Biochemist: What surface of the target does this minibinder cover?

Structural biologist: A patch of helices and loops, with a little strand, on an HTH LytTR-type domain-containing protein from Bacteroidota. It carries several basic side chains, along with polar and acidic ones.

Biochemist: Here is the target: MEKLNFFVRKNHTLHRVNLSDILYINAEGNYCYLIVSNGRKHALKISLRQLLLKLPEDVFIRIHKSYIVNINYLLKLDMKERNAYIQEEVLPIGRTYSNGLTDRLTVM

And the starting binder, 84 residues long: MTPEEARRLAREGGFSEKFVKSVEGAFLDAEEEPDALPDIIVYLYELALKKGPEAARRFLRVIEEGDPELAREVRREIEEEESQ

Computed backbone of the complex, before any changes:
């Protein structure tokens, strides 16, 4: 059964994280950091690839070896310079991840 | 394996041009960070797997033809994850 509720462990407690509140995820070392809209960060000991498998693929898109973004917070994609704009952050888009990226969007 | 060789082998392996460009992109991205290449290749393996296990196996053969050592590393990583 696929789990739709996201909880992160902190010591002996579990904290709910609503997926709709996640702006983007960055990988650093053996950890992924969930960057939440309220300014909080949640560290998970998991690879970015493994984490992506647990996320709704129609919402969370891998754009770089180190970044997954939530499409609902995506303000702008610059495909020439390969940058994604998430609120006040500018994140790089890797060449691996750029092909087909606009297919995930409704482009008028 | 060069990005151009990867593109050629992926095309010869019967993959769509979109996927072929992603394979080439992996090797271009790896020029800046070679240690990241195995993880990127496993990501592409999983994209191919969404189209079926035959496509995923075909992708691994493409990698093996161009870089047997990389293919072995990728297979090992995939097997470790499936055992968890």
């Amino acid at each position: 059964m696929e789990k739709l509720n996201f909880f992160v462990r902190k010591n002996h407690t579990l904290h709910r994280v609503n997926l709709s509140d996640i702006l983007y995820i960055n990988a650093e070392g053996n950890y992924c950091y969930l960057i939440v809209s309220n300014g909080r960060k949640h560290a998970l000991k998991i690879s970015l690839r493994q984490l992506l498998l647990k996320l709704p693929e129609d919402v969370f898109i891998r754009i770089h070896k180190s970044y997954i973004v939530n499409i609902n917070y995506l303000l702008k994609l610059d495909m020439k310079e390969r940058n994604a704009y998430i609120q006040e952050e500018v994140l790089p888009i890797g060449r691996t991840y750029s092909n087909g990226l606009t297919d995930r969007l409704t482009v008028m | 394996m060069t990005p151009e060789e990867a593109r050629r082998l992926a095309r010869e392996g019967g993959f769509s041009e979109k996927f072929v460009k992603s394979v080439e992109g992996a090797f271009l991205d790896a020029e800046e960070e070679p240690d990241a290449l195995p993880d990127i290749i496993v990501y592409l393996y999983e994209l191919a797997l969404k189209k079926g296990p035959e496509a995923a196996r075909r992708f691994l053969r493409v990698i093996e033809e161009g870089d047997p050592e990389l293919a072995r590393e990728v297979r090992r990583e995939i097997e470790e994850e499936e055992s968890q």

How are the mutants judged?

Structural biologist: Each is made from the best design so far, the template, and compared with it. Every gain, loss or tie, like every structure, is computed rather than measured.

Biochemist: What does L28N do, in the binder's second helix?

Structural biologist: It scores below the template. Leucine rests against the target's R95, and with asparagine the binder cannot be placed reliably. A short polar group may be a poor cover for the arginine's hydrocarbon stem.

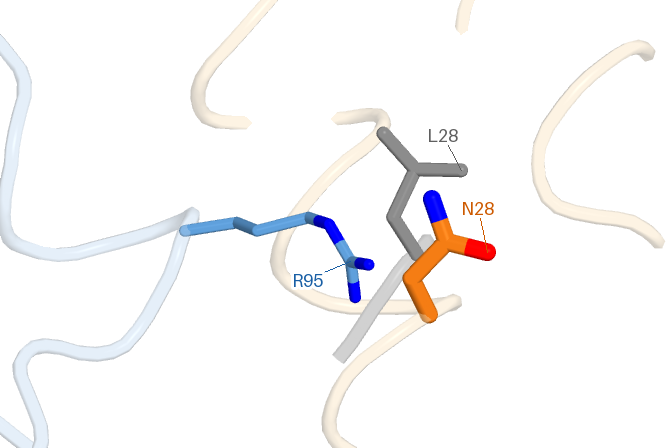
L28N beside the target's R95, with the old side chain gray, the new one orange and target residues blue. Throughout, dashed lines are the polar contacts of just the one model drawn; some don't hold up in repeat predictions, and the text doesn't count them.

Biochemist: And G25E, a turn earlier?

Structural biologist: This also scores below the template. The glycine backbone hydrogen-bonds to the target's T96, whereas the mutant has no dependable docking. Perhaps glutamate crowds a spot where the chains come close.

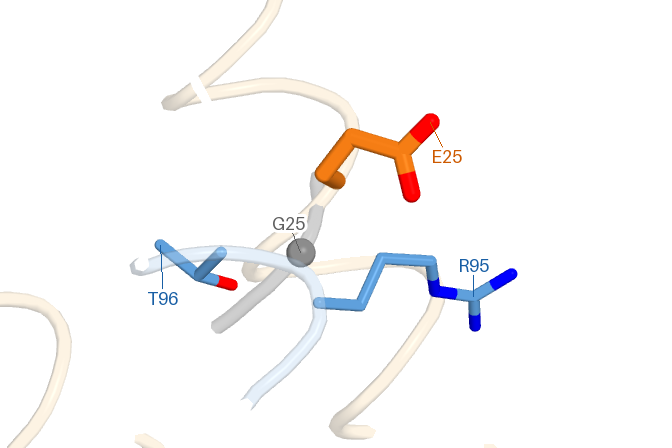
G25E with the target's R95 and T96.

Biochemist: What about E81K, in helix 5?

Structural biologist: The charge reversal scores below the template. Glutamate forms a salt bridge with the target's R49. The mutant's placement is uncertain, but repulsion between lysine and arginine is a plausible cause.

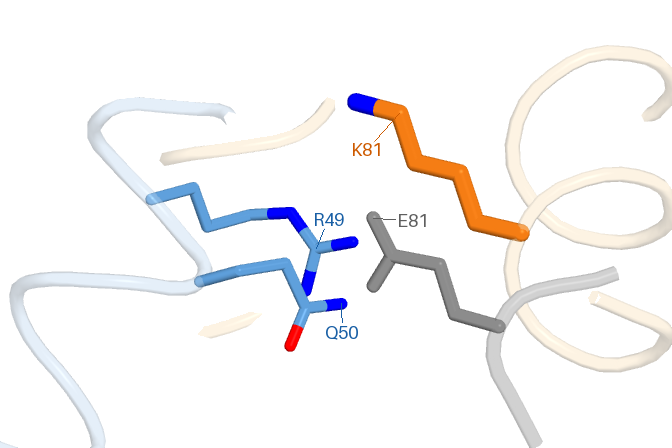
E81K near target residues R49 and Q50.

Biochemist: How does E33P fare, in the loop after helix 2?

Structural biologist: Below the template. E33 lies against the target's K65 and pairs with its charge. Proline removes the acid and restricts the backbone, and either could explain why no convincing complex emerges.

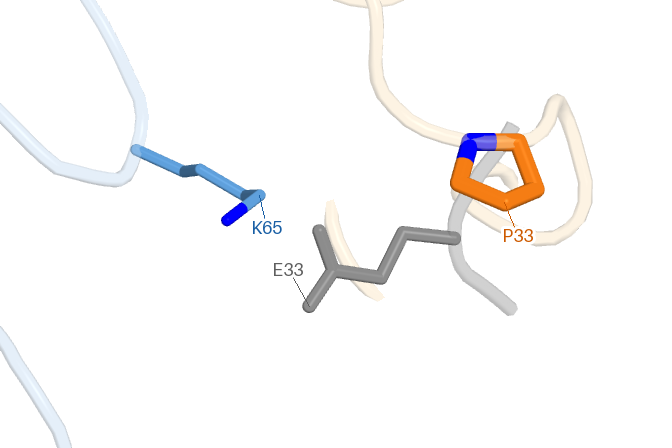
E33P overlaid on the template's pose, with the target's K65.

Biochemist: And I40L, in helix 3?

Structural biologist: Leucine scores below isoleucine. The original side chain touches the target's T96, while the mutant's binding mode is unresolved. These residues are isomers, so I suspect shape matters here.

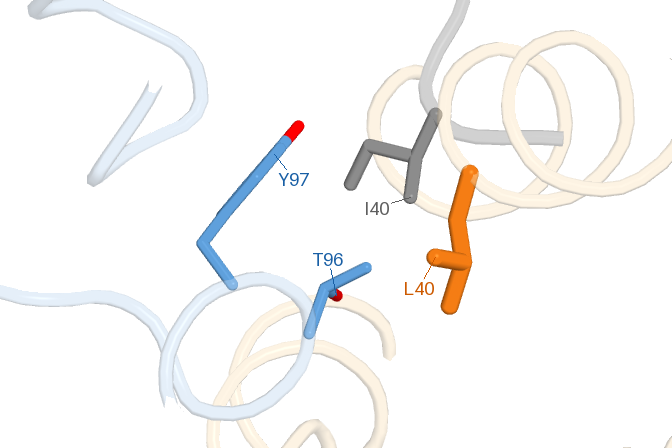
I40L superimposed on the template's pose, beside target residues T96 and Y97.

Biochemist: Further along that helix, what happens with E46D?

Structural biologist: It scores above the template and replaces it. Both acids lean on the target's R49 and form a salt bridge with it, while the binder's K18 loses contact with the target's N99. The shorter acid might hold its charge more steadily, but the contacts don't explain the gain.

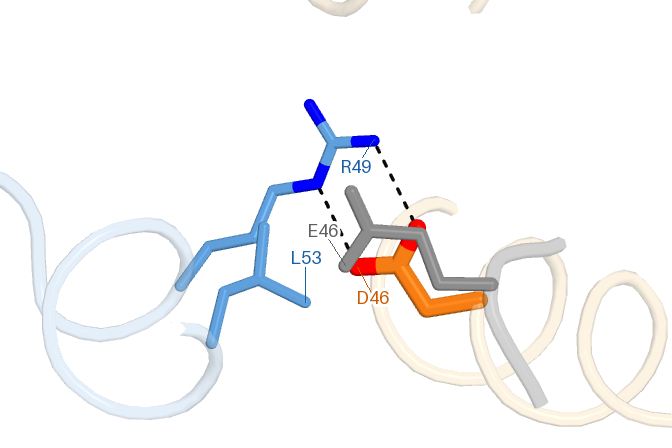
E46D with the target's R49 and L53.

Biochemist: With D46 in place, what does K50F do?

Structural biologist: That mutant scores below the new template. This helix 3 lysine makes a salt bridge to the target's E57, which phenylalanine only grazes. The ring apparently offers nothing to replace the charge pair.

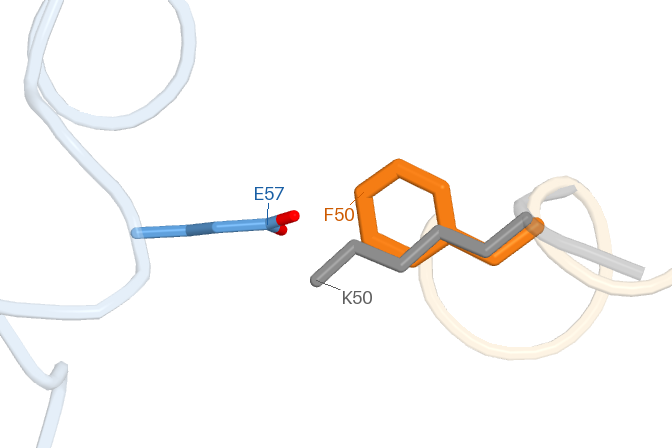
K50F beside the target's E57.

Biochemist: And V42A, also in helix 3?

Structural biologist: Alanine scores above valine and is carried forward. Either one sits against the target's R49. Elsewhere, binder residues K18, Y43 and E81 gain contacts with the target's N99, L52 and Q50, respectively, while the binder's A36 leaves the target's K65. A smaller side chain may let the binder settle differently.

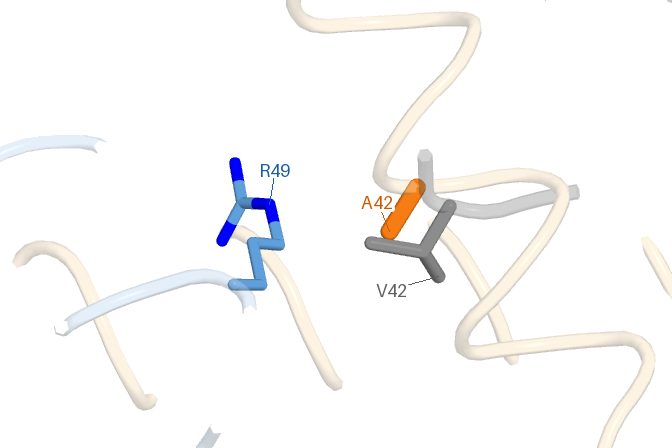
V42A next to the target's R49.

Biochemist: Back in helix 2, what about S22V?

Structural biologist: It scores far below the template. Serine hydrogen-bonds to the backbone of the target's T96, and the valine mutant gives no trustworthy arrangement. Losing the hydroxyl, adding branched bulk, or both could be responsible.

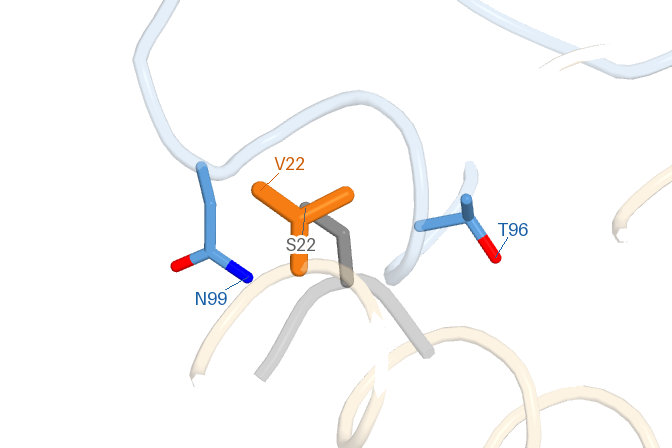
S22V with target residues T96 and N99.

Biochemist: How does D39Q compare, in helix 3?

Structural biologist: It scores about level, so D39 stays. The salt bridge to the target's R62 gives way to glancing contact with R62 and K65. The binder's A36 regains the target's K65, and its A42 slips off the target's R49. That salt bridge seems dispensable in this setting.

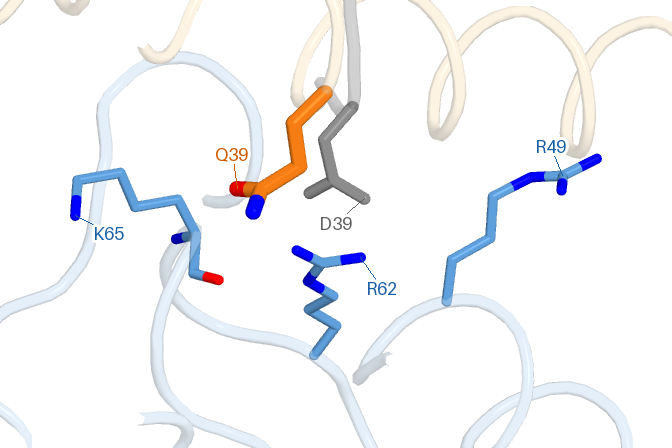
D39Q among the target's R49, R62 and K65.

Biochemist: What if position 81 gets serine, E81S?

Structural biologist: Roughly a tie, and the template keeps glutamate. E81 now hydrogen-bonds to the target's S47, pairs with its R49 and touches its Q50. Serine retains the Q50 contact and hydrogen-bonds to R49. Taken with E81K, this suggests that a neutral polar group is acceptable where a positive one is not.

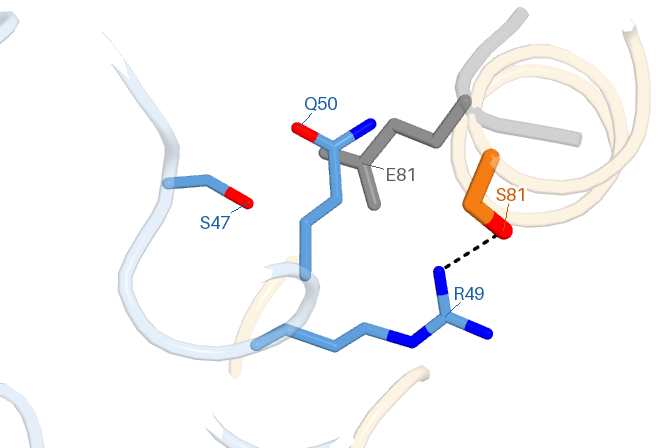
E81S with the target's S47, R49 and Q50.

Biochemist: And I40F, in helix 3?

Structural biologist: This scores far above the template and becomes the new one. Isoleucine by now contacts the target's K65 and T96, and phenylalanine reaches its Y97 as well. The binder's A26 also settles against T96. The ring probably fills this surface better, even though the binder loses contact between A42 and the target's R49, and hydrogen bonds from S22 and E81 to the target's T96 and S47.

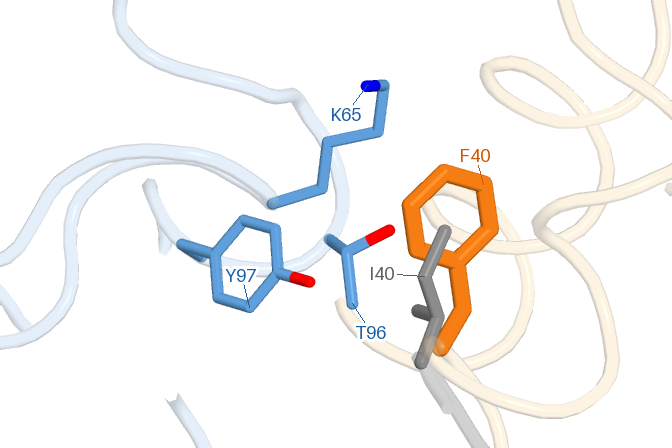
I40F beside target residues K65, T96 and Y97.

Biochemist: What does restoring valine with A42V do now?

Structural biologist: The two score about the same, so alanine remains. A42 only brushes the target's R49 at this stage. Valine restores that packing, but the binder's E81 no longer packs against the target's Q50. Alanine's earlier advantage seems to depend on its surroundings.

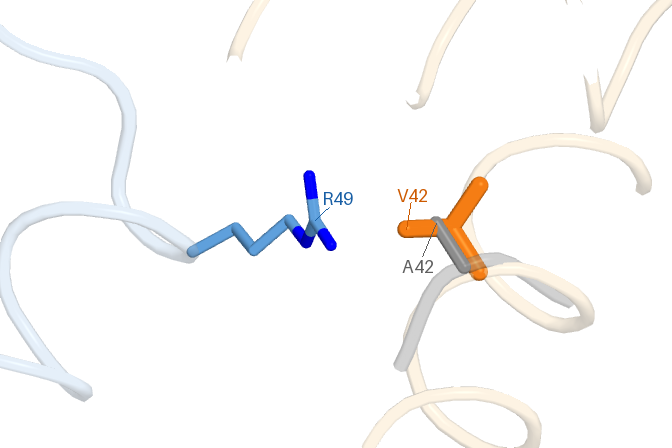
A42V with the target's R49.

Biochemist: How about L44M, in the same helix?

Structural biologist: Methionine scores below leucine. L44 presses against the target's T96, which the replacement hardly reaches. A branched, less flexible side chain may hold that contact better.

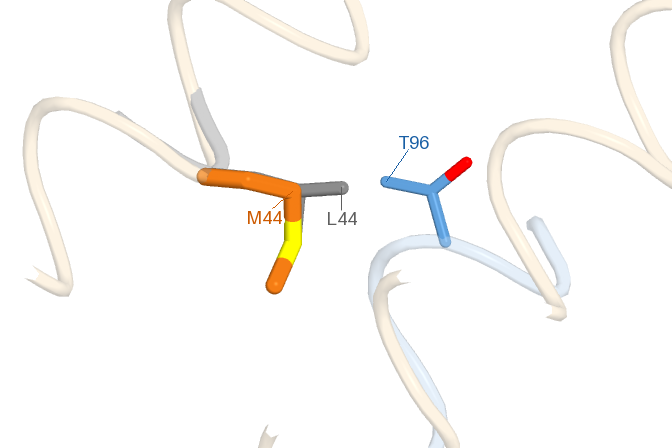
L44M near the target's T96.

Biochemist: And A26V, in helix 2?

Structural biologist: It falls far below the template. Alanine nestles against the target's T96 and hydrogen-bonds to it through the backbone. With valine there is no reliable docking, possibly because the extra methyl groups have no room.

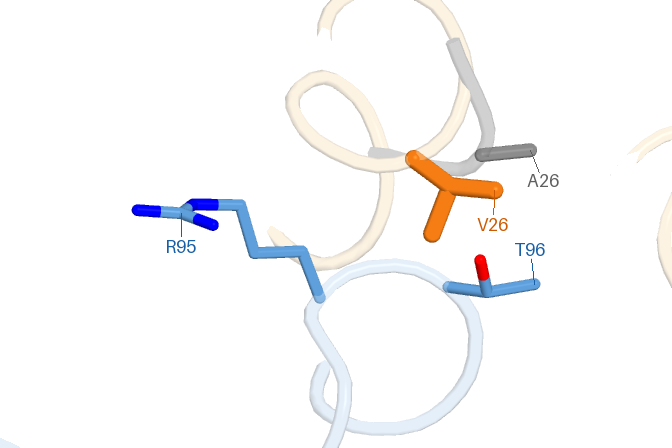
A26V laid over the template's pose, with the target's R95 and T96.

Biochemist: A turn along, what comes of D29Y?

Structural biologist: Tyrosine scores far below aspartate. D29 hydrogen-bonds to the backbone of the target's R95 and T96 and to the T96 side chain, and it both touches R95 and forms a salt bridge with it. The mutant's position is uncertain, but a bulky neutral ring is unlikely to reproduce that network.

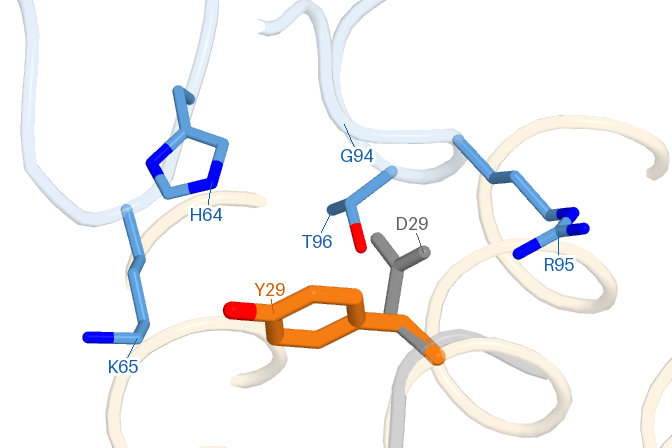
D29Y overlaid on the template's pose, among target residues H64, K65, G94, R95 and T96.

Biochemist: What does F40D do?

Structural biologist: It scores about level with the template, which keeps F40. Aspartate gives up the ring's contact with the target's K65, but still lies against T96 and Y97 and hydrogen-bonds to both. The binder's E81 regains its hydrogen bond to the target's S47, its E82 pairs with the target's R49, and its Y43 leaves T96. Polar bonds may compensate for lost packing. Both F40 and D40 reach Y97, unlike isoleucine, so that reach may matter more than hydrophobicity.

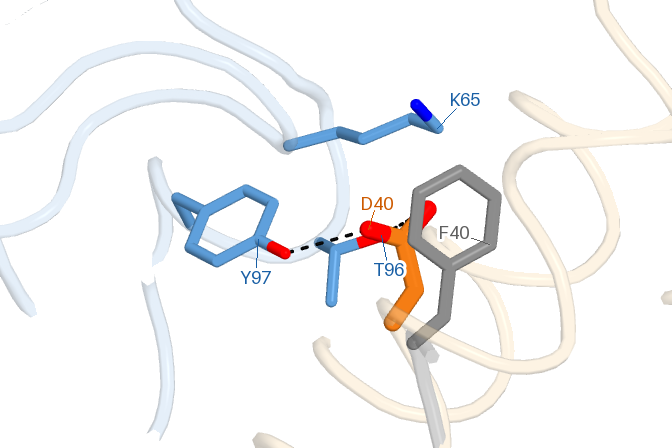
F40D with the target's K65, T96 and Y97.

Biochemist: And K18R, in helix 2?

Structural biologist: Arginine scores on a par with lysine, so K18 stays. Both lie along the target's N99 and G100 and form a salt bridge with its D103. Either positive side chain appears to serve.

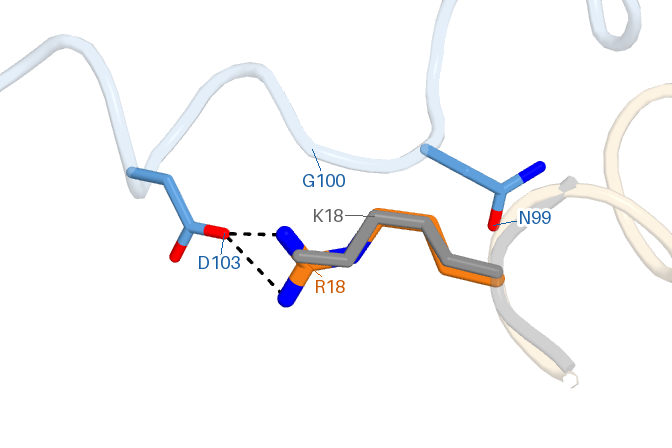
K18R beside target residues N99, G100 and D103.

Biochemist: Which design comes out best overall?

Structural biologist: The one carrying E46D, V42A and I40F. It scores far above the start, and its interface is predicted with confidence.

Its sequence is: MTPEEARRLAREGGFSEKFVKSVEGAFLDAEEEPDALPDFIAYLYDLALKKGPEAARRFLRVIEEGDPELAREVRREIEEEESQ

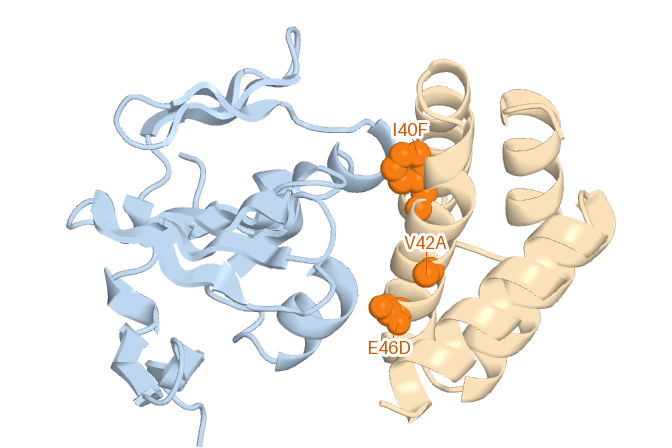
The whole final complex, with the target pale blue, the binder pale orange and the side chains from I40F, V42A and E46D as orange spheres.

Biochemist: So what does this target want from a binder?

Structural biologist: The predictions favor a close fit around the target's R95, T96 and Y97. On the binder, that means aspartate at 29 for hydrogen bonding, a small alanine at 26, and leucines at 28 and 44. Position 40 does best with a side chain that reaches Y97, whether phenylalanine or aspartate. The binder's Y43 also lies here, though no swap tests it.

Around that center, they favor complementary charges: the binder's D46 and E81 toward the target's R49, E33 toward its K65, K50 toward its E57, and lysine or arginine at 18 toward its D103. There is latitude for glutamine at binder position 39, serine at 81 and, once F40 is present, valine at 42.

They disfavor the larger side chains tried at binder positions 22, 25, 26 and 29, as well as asparagine at 28, proline at 33, leucine at 40, methionine at 44, phenylalanine at 50 and lysine at 81. The steepest predicted losses all come from adding bulk where helix 2 meets the target's T96.